Student: I'd like to learn what a nanobody needs in order to cover one particular surface of TonB, the energy transducer from Prevotella sp. The target sequence is: MKTINCIIMLLGMCMTINAQGLKTYSAHISVMKVEKKVEDKVFDVVEQYPSFPGGEGAMFSYISNNLQYPEKAQKNGIQGRVFIKFIVEKDGSISNVEVNRSVDPDLDNEAMRVIKNMPKWNPAKQNGTEVRAYYYVPVAFRLK
The starting nanobody is: EVQLVESGGGLVQAGGSLRLSCVASGISPIVLFRAWYRQPPGNERDWVATIEFSEIKYADSVKGRFTVSRDNAKNTLYLQMNSLEPEDTATYYCWDILNEIWGQGTLVTVSS

Predicted complex (target, then binder):
């Protein structure tokens, strides 16, 4: 019985599967990681940063209109500015939303919710080409 | 590692002008969120100005005399200081709001 092993990722070529399922799983996982790394450059500094549709004023209006002050934080007088880090994808979608600077767990969660629900952005550009880029948005919680 | 480098400080007579620069070295923080502070000799660090996106705010003591600007492609923040007074004598620091990183500072001395 001949067993054909194919190291797809290391060789970048063969998709032939053999009877040794465990080796196949390892090679498959490795290929996925390498392909993601090669395709996943995310820019920190760009010639043209991503923008919210309608500009910065529209972005802050969106946040203000959609922000829901968590009741526990409000009762306890907790205020502050949560900084949310995310990726704006080449198609303007938002991914990898995470807290960059925390204030309070409830405020952090609400800030992330508002960012995750944003419409598509205008993507960043580098050398005239849409690129993936990091972006940071402060979400302010202030009691009147 | 990212560092902020201030430059443009020096000795200037009262009424004069200076332009300070703050540039990030390496893979840099986004210039959209920076601030200028100053530390007069023997005193604590005082806030001067903040830029967040396109919004700029100034301390009352510098309004109308100081202007913040930036060059996004160069990841550089500027502080144009006009009508300088001896009370403006200080080491001026750039602060990256997101990463909480200080620059090394640039000394401004305003002589009477």
């Amino acid at each position: 019985m001949k067993t054909i092993n194919c190291i797809i990722m290391l060789l970048g070529m063969c998709m032939t599967i053999n009877a040794q399922g465990l080796k196949t799983y390892s090679a498959h996982i490795s290929v996925m990681k390498v392909e993601k790394k090669v395709e996943d450059k995310v820019f920190d500094v760009v010639e043209q940063y991503p923008s919210f549709p309608g500009g910065e004023g529209a972005m802050f209006s969106y946040i203000s209109n959609n922000l829901q002050y968590p009741e526990k934080a409000q009762k306890n007088g907790i205020q502050g500015r949560v900084f949310i880090k995310f990726i704006v994808e080449k198609d303007g979608s938002i991914s990898n939303v995470e807290v960059n600077r925390s204030v309070d767990p409830d405020l952090d969660n609400e800030a992330m919710r508002v960012i995750k629900n944003m419409p598509k952005w205008n993507p960043a550009k580098q050398n005239g080409t849409e690129v993936r880029a990091y972006y940071y948005v402060p979400v302010a919680f202030r009691l009147k | 590692e990212v560092q902020l480098v201030e430059s443009g400080g020096g000795l200037v007579q009262a009424g004069g002008s200076l332009r300070l620069s703050c540039v990030a070295s390496g893979i840099s923080p986004i210039v959209l969120f920076r601030a200028w502070y100053r530390q007069p000799p023997g005193n604590e660090r005082d806030w001067v100005a903040t830029i967040e996106f396109s919004e700029i705010k100034y301390a009352d003591s510098v309004k109308g005399r100081f202007t913040v600007s930036r060059d996004n492609a160069k990841n550089t923040l500027y502080l144009q200081m006009n009508s300088l007074e001896p009370e403006d004598t200080a080491t001026y620091y750039c602060w990256d709001i997101l990463n909480e990183i200080w620059g090394q500072g640039t000394l401004v001395t305003v002589s009477s």
Which part of the target are we looking at?

Tutor: A patch with two characters. Its middle is greasy and aromatic: F83, Y135, Y136 and P138 on strands, Y49 on a loop, and M59 and F60 on a helix. Around that lie charged and polar residues: D44 and E47 on loops, E56 on the helix, and R81, N100 and R101 on strands. A binder has to bury the first group and satisfy the second. TonB passes energy from the inner membrane to transporters in the outer membrane. Residues are numbered straight along each chain, not by an antibody scheme. Structures and outcomes alike are computed: nothing was measured in a lab, and each effect is called from a structure prediction model's own score for the interface.

Student: How does the starting nanobody sit on that patch?

Tutor: The model can't place it with any confidence, so no starting contact can be trusted. Each round tries a swap on the best design so far, and a swap is kept only if the prediction improves.

Student: The first is S54R, in CDR2. A small polar side chain becomes a long, positively charged one. What happens?

Tutor: S54 has no reliable contacts to compare. With R54 the nanobody is less likely to bind, by the model, so S54 stays. The placement is still uncertain, and the contacts can't say why.

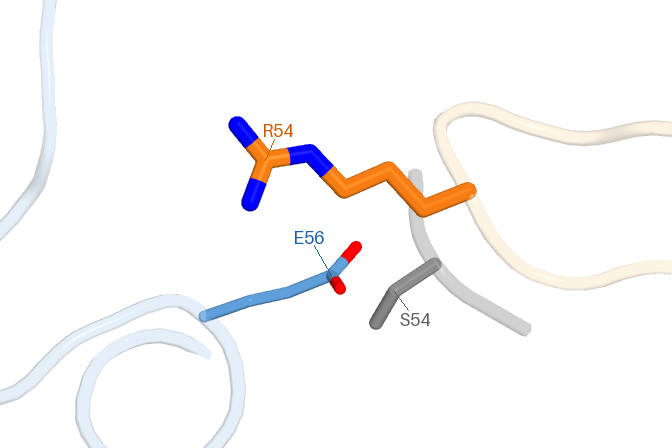
S54R in close-up, with the old side chain in gray, the new one in orange and the target's E56 in blue. Here and below, any dashes link polar atoms that lie close in one sampled model; the text follows the consensus of the predictions, so the two can differ.

Student: Next is F53N, also in CDR2: a large aromatic ring gives way to a small polar amide.

Tutor: F53 has no dependable contacts at this stage either. The swap is predicted to be harmful, and F53 is retained. N53 brings no trustworthy pose, so any reason has to wait for a design whose position is clearer.

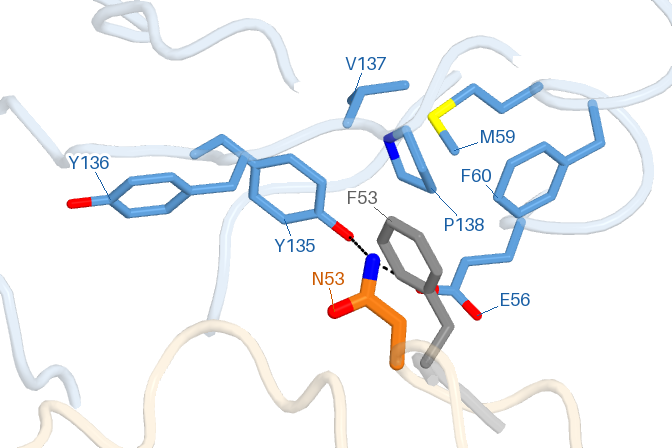
F53N in close-up, with the target's E56, M59, F60, Y135, Y136, V137 and P138.

Student: Now two swaps together in CDR1, I27P and S28E. One adds a rigid proline, the other a negative charge.

Tutor: Neither old residue has a contact we can rely on. The pair is predicted to destabilize the complex, and it is dropped. The model still can't settle on a placement, and the two changes can't be told apart.

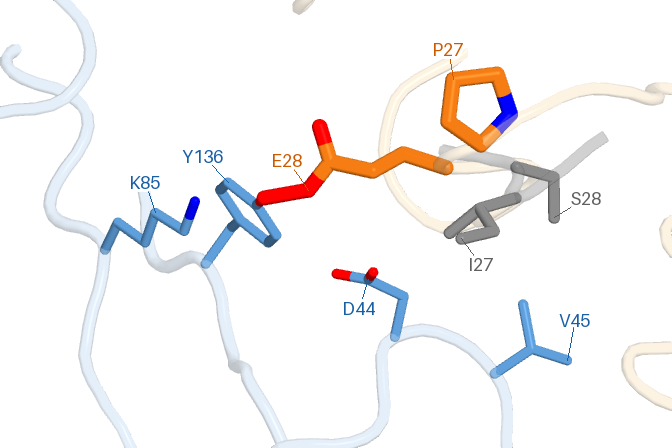
S28E and I27P in close-up, with the target's D44, V45, K85 and Y136.

Student: P29G is in CDR1 too. It trades the most rigid residue for the most flexible one. What did P29 do?

Tutor: Nothing that can be read from the uncertain starting model. With G29 the nanobody is much more likely to bind, by the model, and the swap is carried forward. The nanobody now has a confident position, yet G29 itself makes no lasting contact with the target. My inference is that the benefit is indirect: glycine may let CDR1 take a shape that proline prevents.

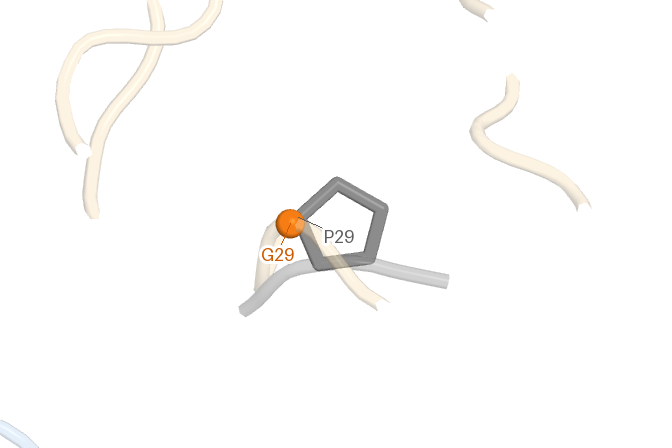
P29G in close-up, where no target residue is close enough to be drawn.

Student: So now we can see contacts. I30L, in CDR1, exchanges two greasy side chains of the same size. What does I30 touch?

Tutor: It rests against the target's Y49 and Y136. I30L is predicted to be very harmful, so I30 stays. The confident placement disappears with L30. Since size and greasiness match, the branching of the side chain may matter here, but that is only a guess.

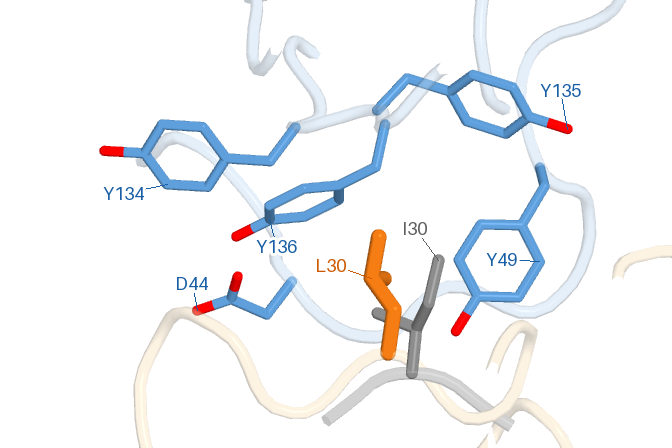
I30L in close-up, with the target's D44, Y49, Y134, Y135 and Y136.

Student: L32F puts a bigger, aromatic side chain in CDR1. Where does L32 sit?

Tutor: Between the target's Y49 and Y135. By the model, F32 makes binding far less likely, and the best design so far is unchanged. F32 still reaches both tyrosines. The difference shows up at N72, in the framework: its side chain loses a hydrogen bond to the backbone of the target's E47, while its backbone gains one to Y49. Perhaps the larger ring shifts the nanobody slightly.

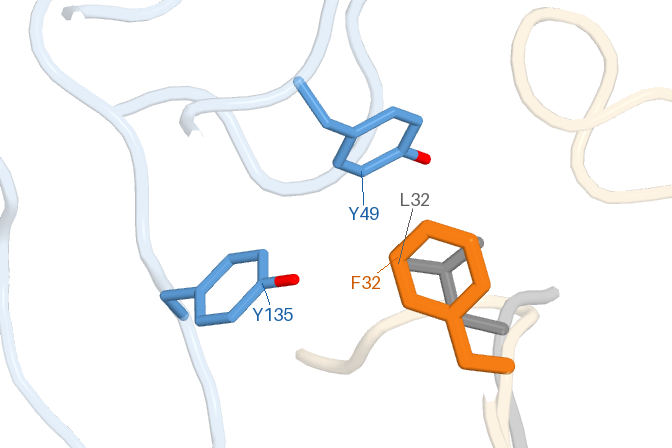
L32F in close-up, with the target's Y49 and Y135.

Student: N99D, in CDR3, adds a negative charge to a side chain of nearly the same size. Is N99 near anything charged?

Tutor: It just grazes the target's R101. You might expect an acid to be welcome beside an arginine, but D99 is predicted to be harmful, and N99 remains. Even the light touch on R101 is gone. The contacts don't explain the drop.

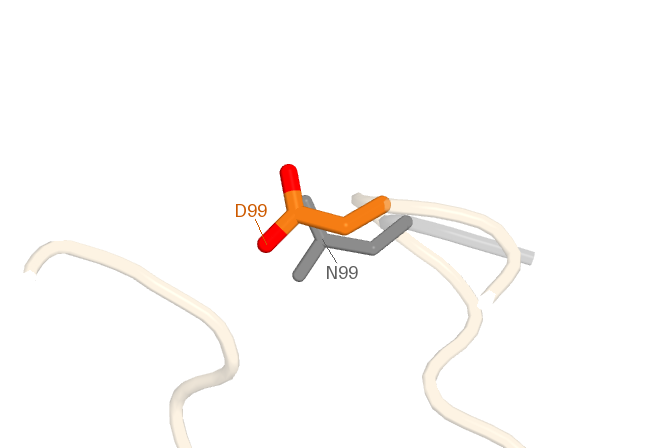
N99D in close-up, where no target residue is close enough to be drawn.

Student: Another pair: S28K in CDR1 and I97A in CDR3. What do the old residues do?

Tutor: S28 lightly brushes the target's D44 and Y136. I97 forms a hydrogen bond to R101 through its backbone. Together the swaps are predicted to destabilize the complex badly, and both are rejected. The confident pose is lost, so there are no new contacts to read, and the blame can't be divided between K28 and A97.

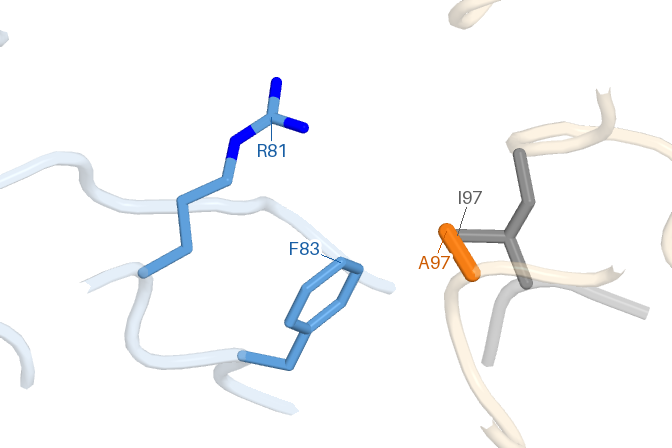
I97A in close-up, with the target's R81 and F83.

Student: L98I, in CDR3, again keeps size and greasiness and changes only the branching.

Tutor: L98 lies against the target's F83 and Y136, and its backbone hydrogen-bonds to R101. The swap is predicted to be strongly harmful, so L98 stays in place. I98 still covers F83 and Y136, but the backbone bond to R101 is missing, and so are N72's contacts with E47. Losing those polar contacts probably accounts for some of the fall.

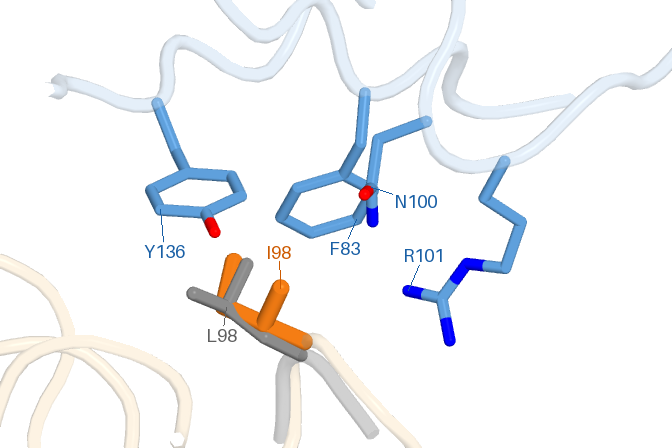
L98I in close-up, with the target's F83, N100, R101 and Y136.

Student: S28T is a gentle-looking change in CDR1: the hydroxyl stays and one methyl group is added. S28 only brushes D44 and Y136, you said.

Tutor: That's right, and still T28 leaves the nanobody far less likely to bind, by the model. S28 is kept. T28 grazes Y136 but no longer D44. Elsewhere, L32 loses its hold on Y49, and N72 lets go of E47. The extra bulk may disturb how CDR1 sits.

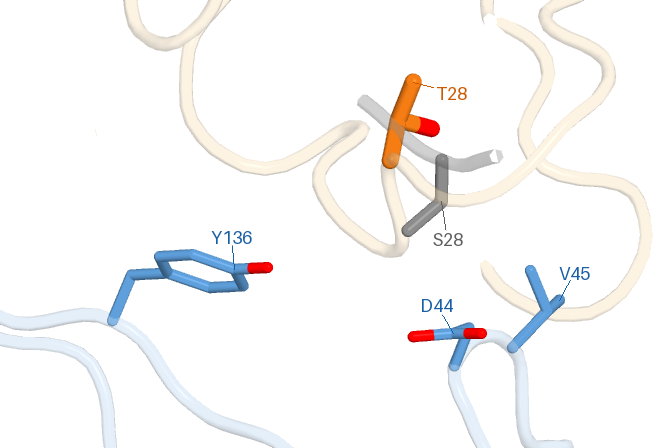
S28T in close-up, with the target's D44, V45 and Y136.

Student: Back to position 53, now that the pose is clear. F53E replaces the ring with a negative charge.

Tutor: F53 is buried among the target's E56, M59, F60, Y135 and P138. The model expects E53 to be severely damaging, and F53 is retained. No confident placement survives. A likely reason is that a charge is a poor fit for a greasy pocket, and this one also has the acidic E56 at its edge.

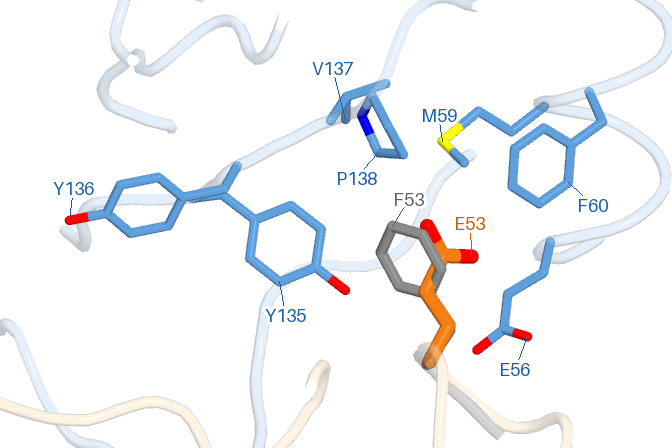
F53E in close-up, with the variant laid onto the earlier design's pose and the target's E56, M59, F60, Y135, Y136, V137 and P138.

Student: And F53L? That stays greasy but gives up the ring and some size.

Tutor: It starts from the same five neighbours. L53 is predicted to stabilize the complex, and it joins the best design so far. It keeps E56, F60 and Y135 while giving up M59 and P138. Meanwhile F33, in CDR1, now also rests on Y136. A smaller greasy side chain may simply suit this pocket better.

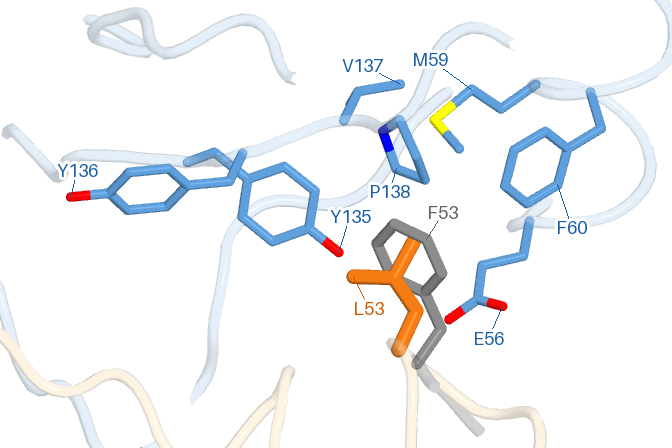
F53L in close-up, with the target's E56, M59, F60, Y135, Y136, V137 and P138.

Student: Next, S28G in CDR1 comes with E100R in CDR3. What does E100 do?

Tutor: It lies along the target's R101 and forms a salt bridge with it, while S28 lightly touches D44. The pair is predicted to be helpful, and both swaps are carried forward. G28 brushes D44 and Y136. R100 still lies along R101, but the salt bridge has become two like charges close together. That should cost something, so the contacts don't explain the gain, and we can't say which swap brings it.

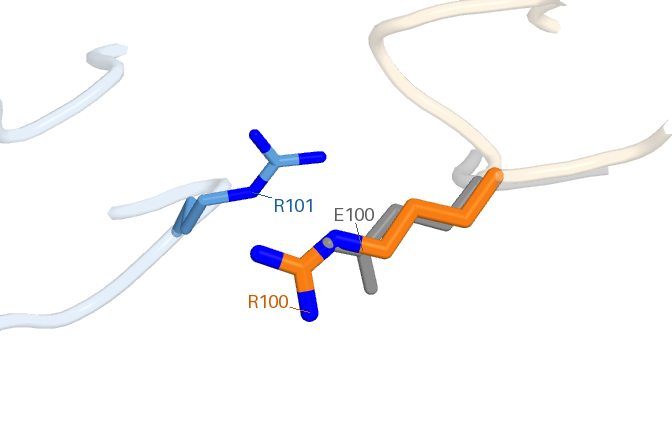
E100R in close-up, with the target's R101.

Student: F33I, in CDR1, turns an aromatic side chain into a branched greasy one. What does F33 cover?

Tutor: The target's F83, Y136 and P138. I33 is predicted to be very harmful, so F33 remains. I33 keeps F83 and P138 but loses Y136. In CDR3, L98's backbone bond to R101 and R100's contact with the same residue vanish too. A smaller side chain without a ring probably fills this spot less well.

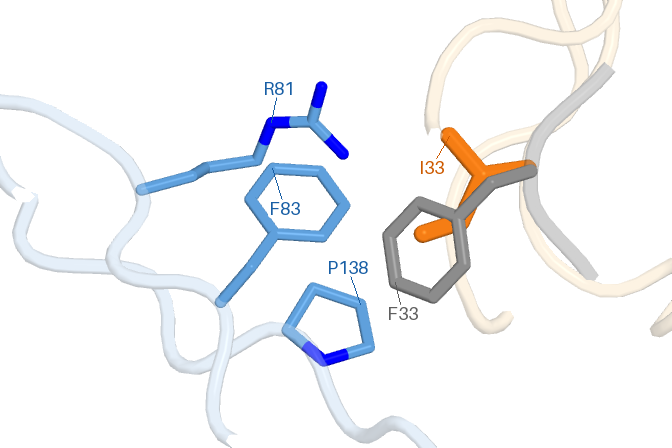
F33I in close-up, with the old binder laid onto the new pose and the target's R81, F83 and P138.

Student: F33L makes a similar trade, with the branch placed differently.

Tutor: By the model, L33 makes the nanobody less likely to bind, though the drop isn't as steep as with I33. F33 is kept. Only F83 is still covered, and I30's new contact with Y49 doesn't make up for it. Again, the lost aromatic surface is the likely cause.

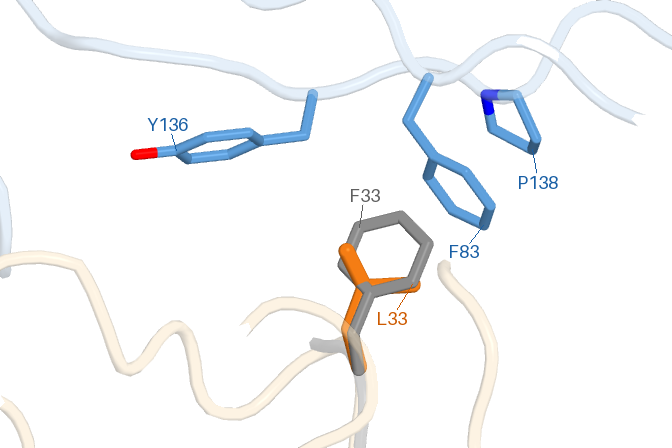
F33L in close-up, with the target's F83, Y136 and P138.

Student: And F33T, which is smaller still and partly polar?

Tutor: It faces the same three residues, and it is predicted to destabilize the complex greatly, so F33 stays. T33 leaves no confident pose. It is probably too small and too polar for a greasy site.

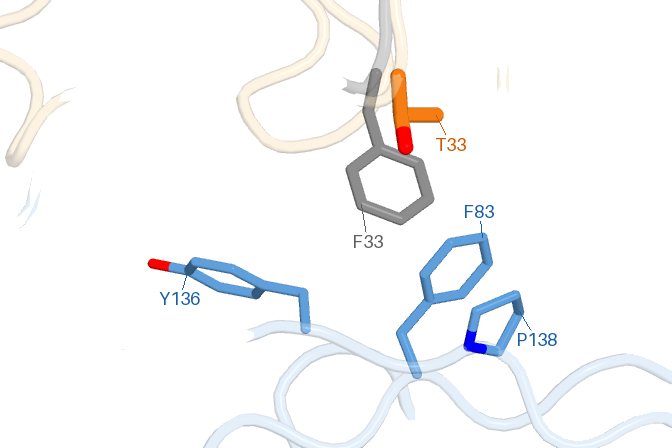
F33T in close-up, with the variant laid onto the earlier design's pose and the target's F83, Y136 and P138.

Student: Where does that leave us?

Tutor: The overall best carries S28G, P29G, F53L and E100R, and is predicted to be far better than the start, with a confident interface. Its sequence is: EVQLVESGGGLVQAGGSLRLSCVASGIGGIVLFRAWYRQPPGNERDWVATIELSEIKYADSVKGRFTVSRDNAKNTLYLQMNSLEPEDTATYYCWDILNRIWGQGTLVTVSS

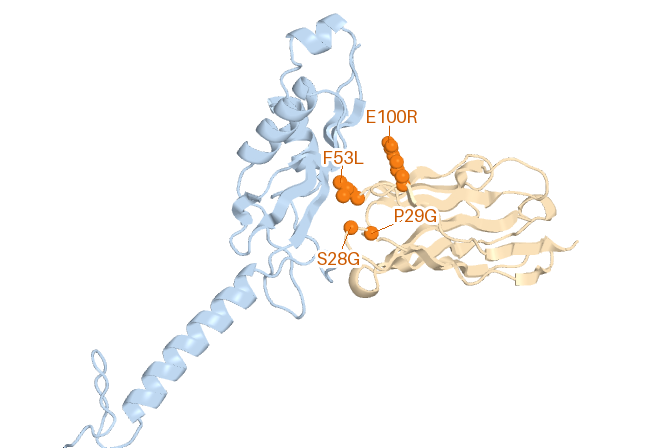
The whole final complex, with the target in pale blue, the binder in pale orange and the side chains that differ from the start as orange spheres.

Student: So what does this target want from a binder?

Tutor: Above all, the predictions favor greasy side chains over its aromatic centre. Position 33 wants phenylalanine, against F83, Y136 and P138; leucine, isoleucine and threonine all do worse. Position 53 wants a greasy side chain, leucine ahead of phenylalanine, beside E56, F60 and Y135; avoid glutamate there, and probably asparagine. I30, L32 and L98 are best left alone, since even close greasy substitutes score far worse.

Student: And the rest of CDR1?

Tutor: Glycine at 29 is strongly favored over proline. At 28, small looks best: threonine alone does much worse, but glycine was tried only alongside E100R, so its own effect is unsettled.

Student: What about the polar rim?

Tutor: In the final model, E52 forms a salt bridge with R81, S54 hydrogen-bonds to E56, and N72's side chain does so to the backbone of E47. E52 and N72 were never swapped, so their case rests on contacts alone, though N72's grip on E47 is lost in several of the poor variants. S54 should stay small, as arginine does worse, though that was seen only before the pose was clear. Near R101, the backbones of I97 and L98 provide hydrogen bonds. Don't assume an acid helps there: N99D is predicted to be harmful, and R100 sits in the best design despite its like charge. Whether any of these nanobodies really binds is still unknown.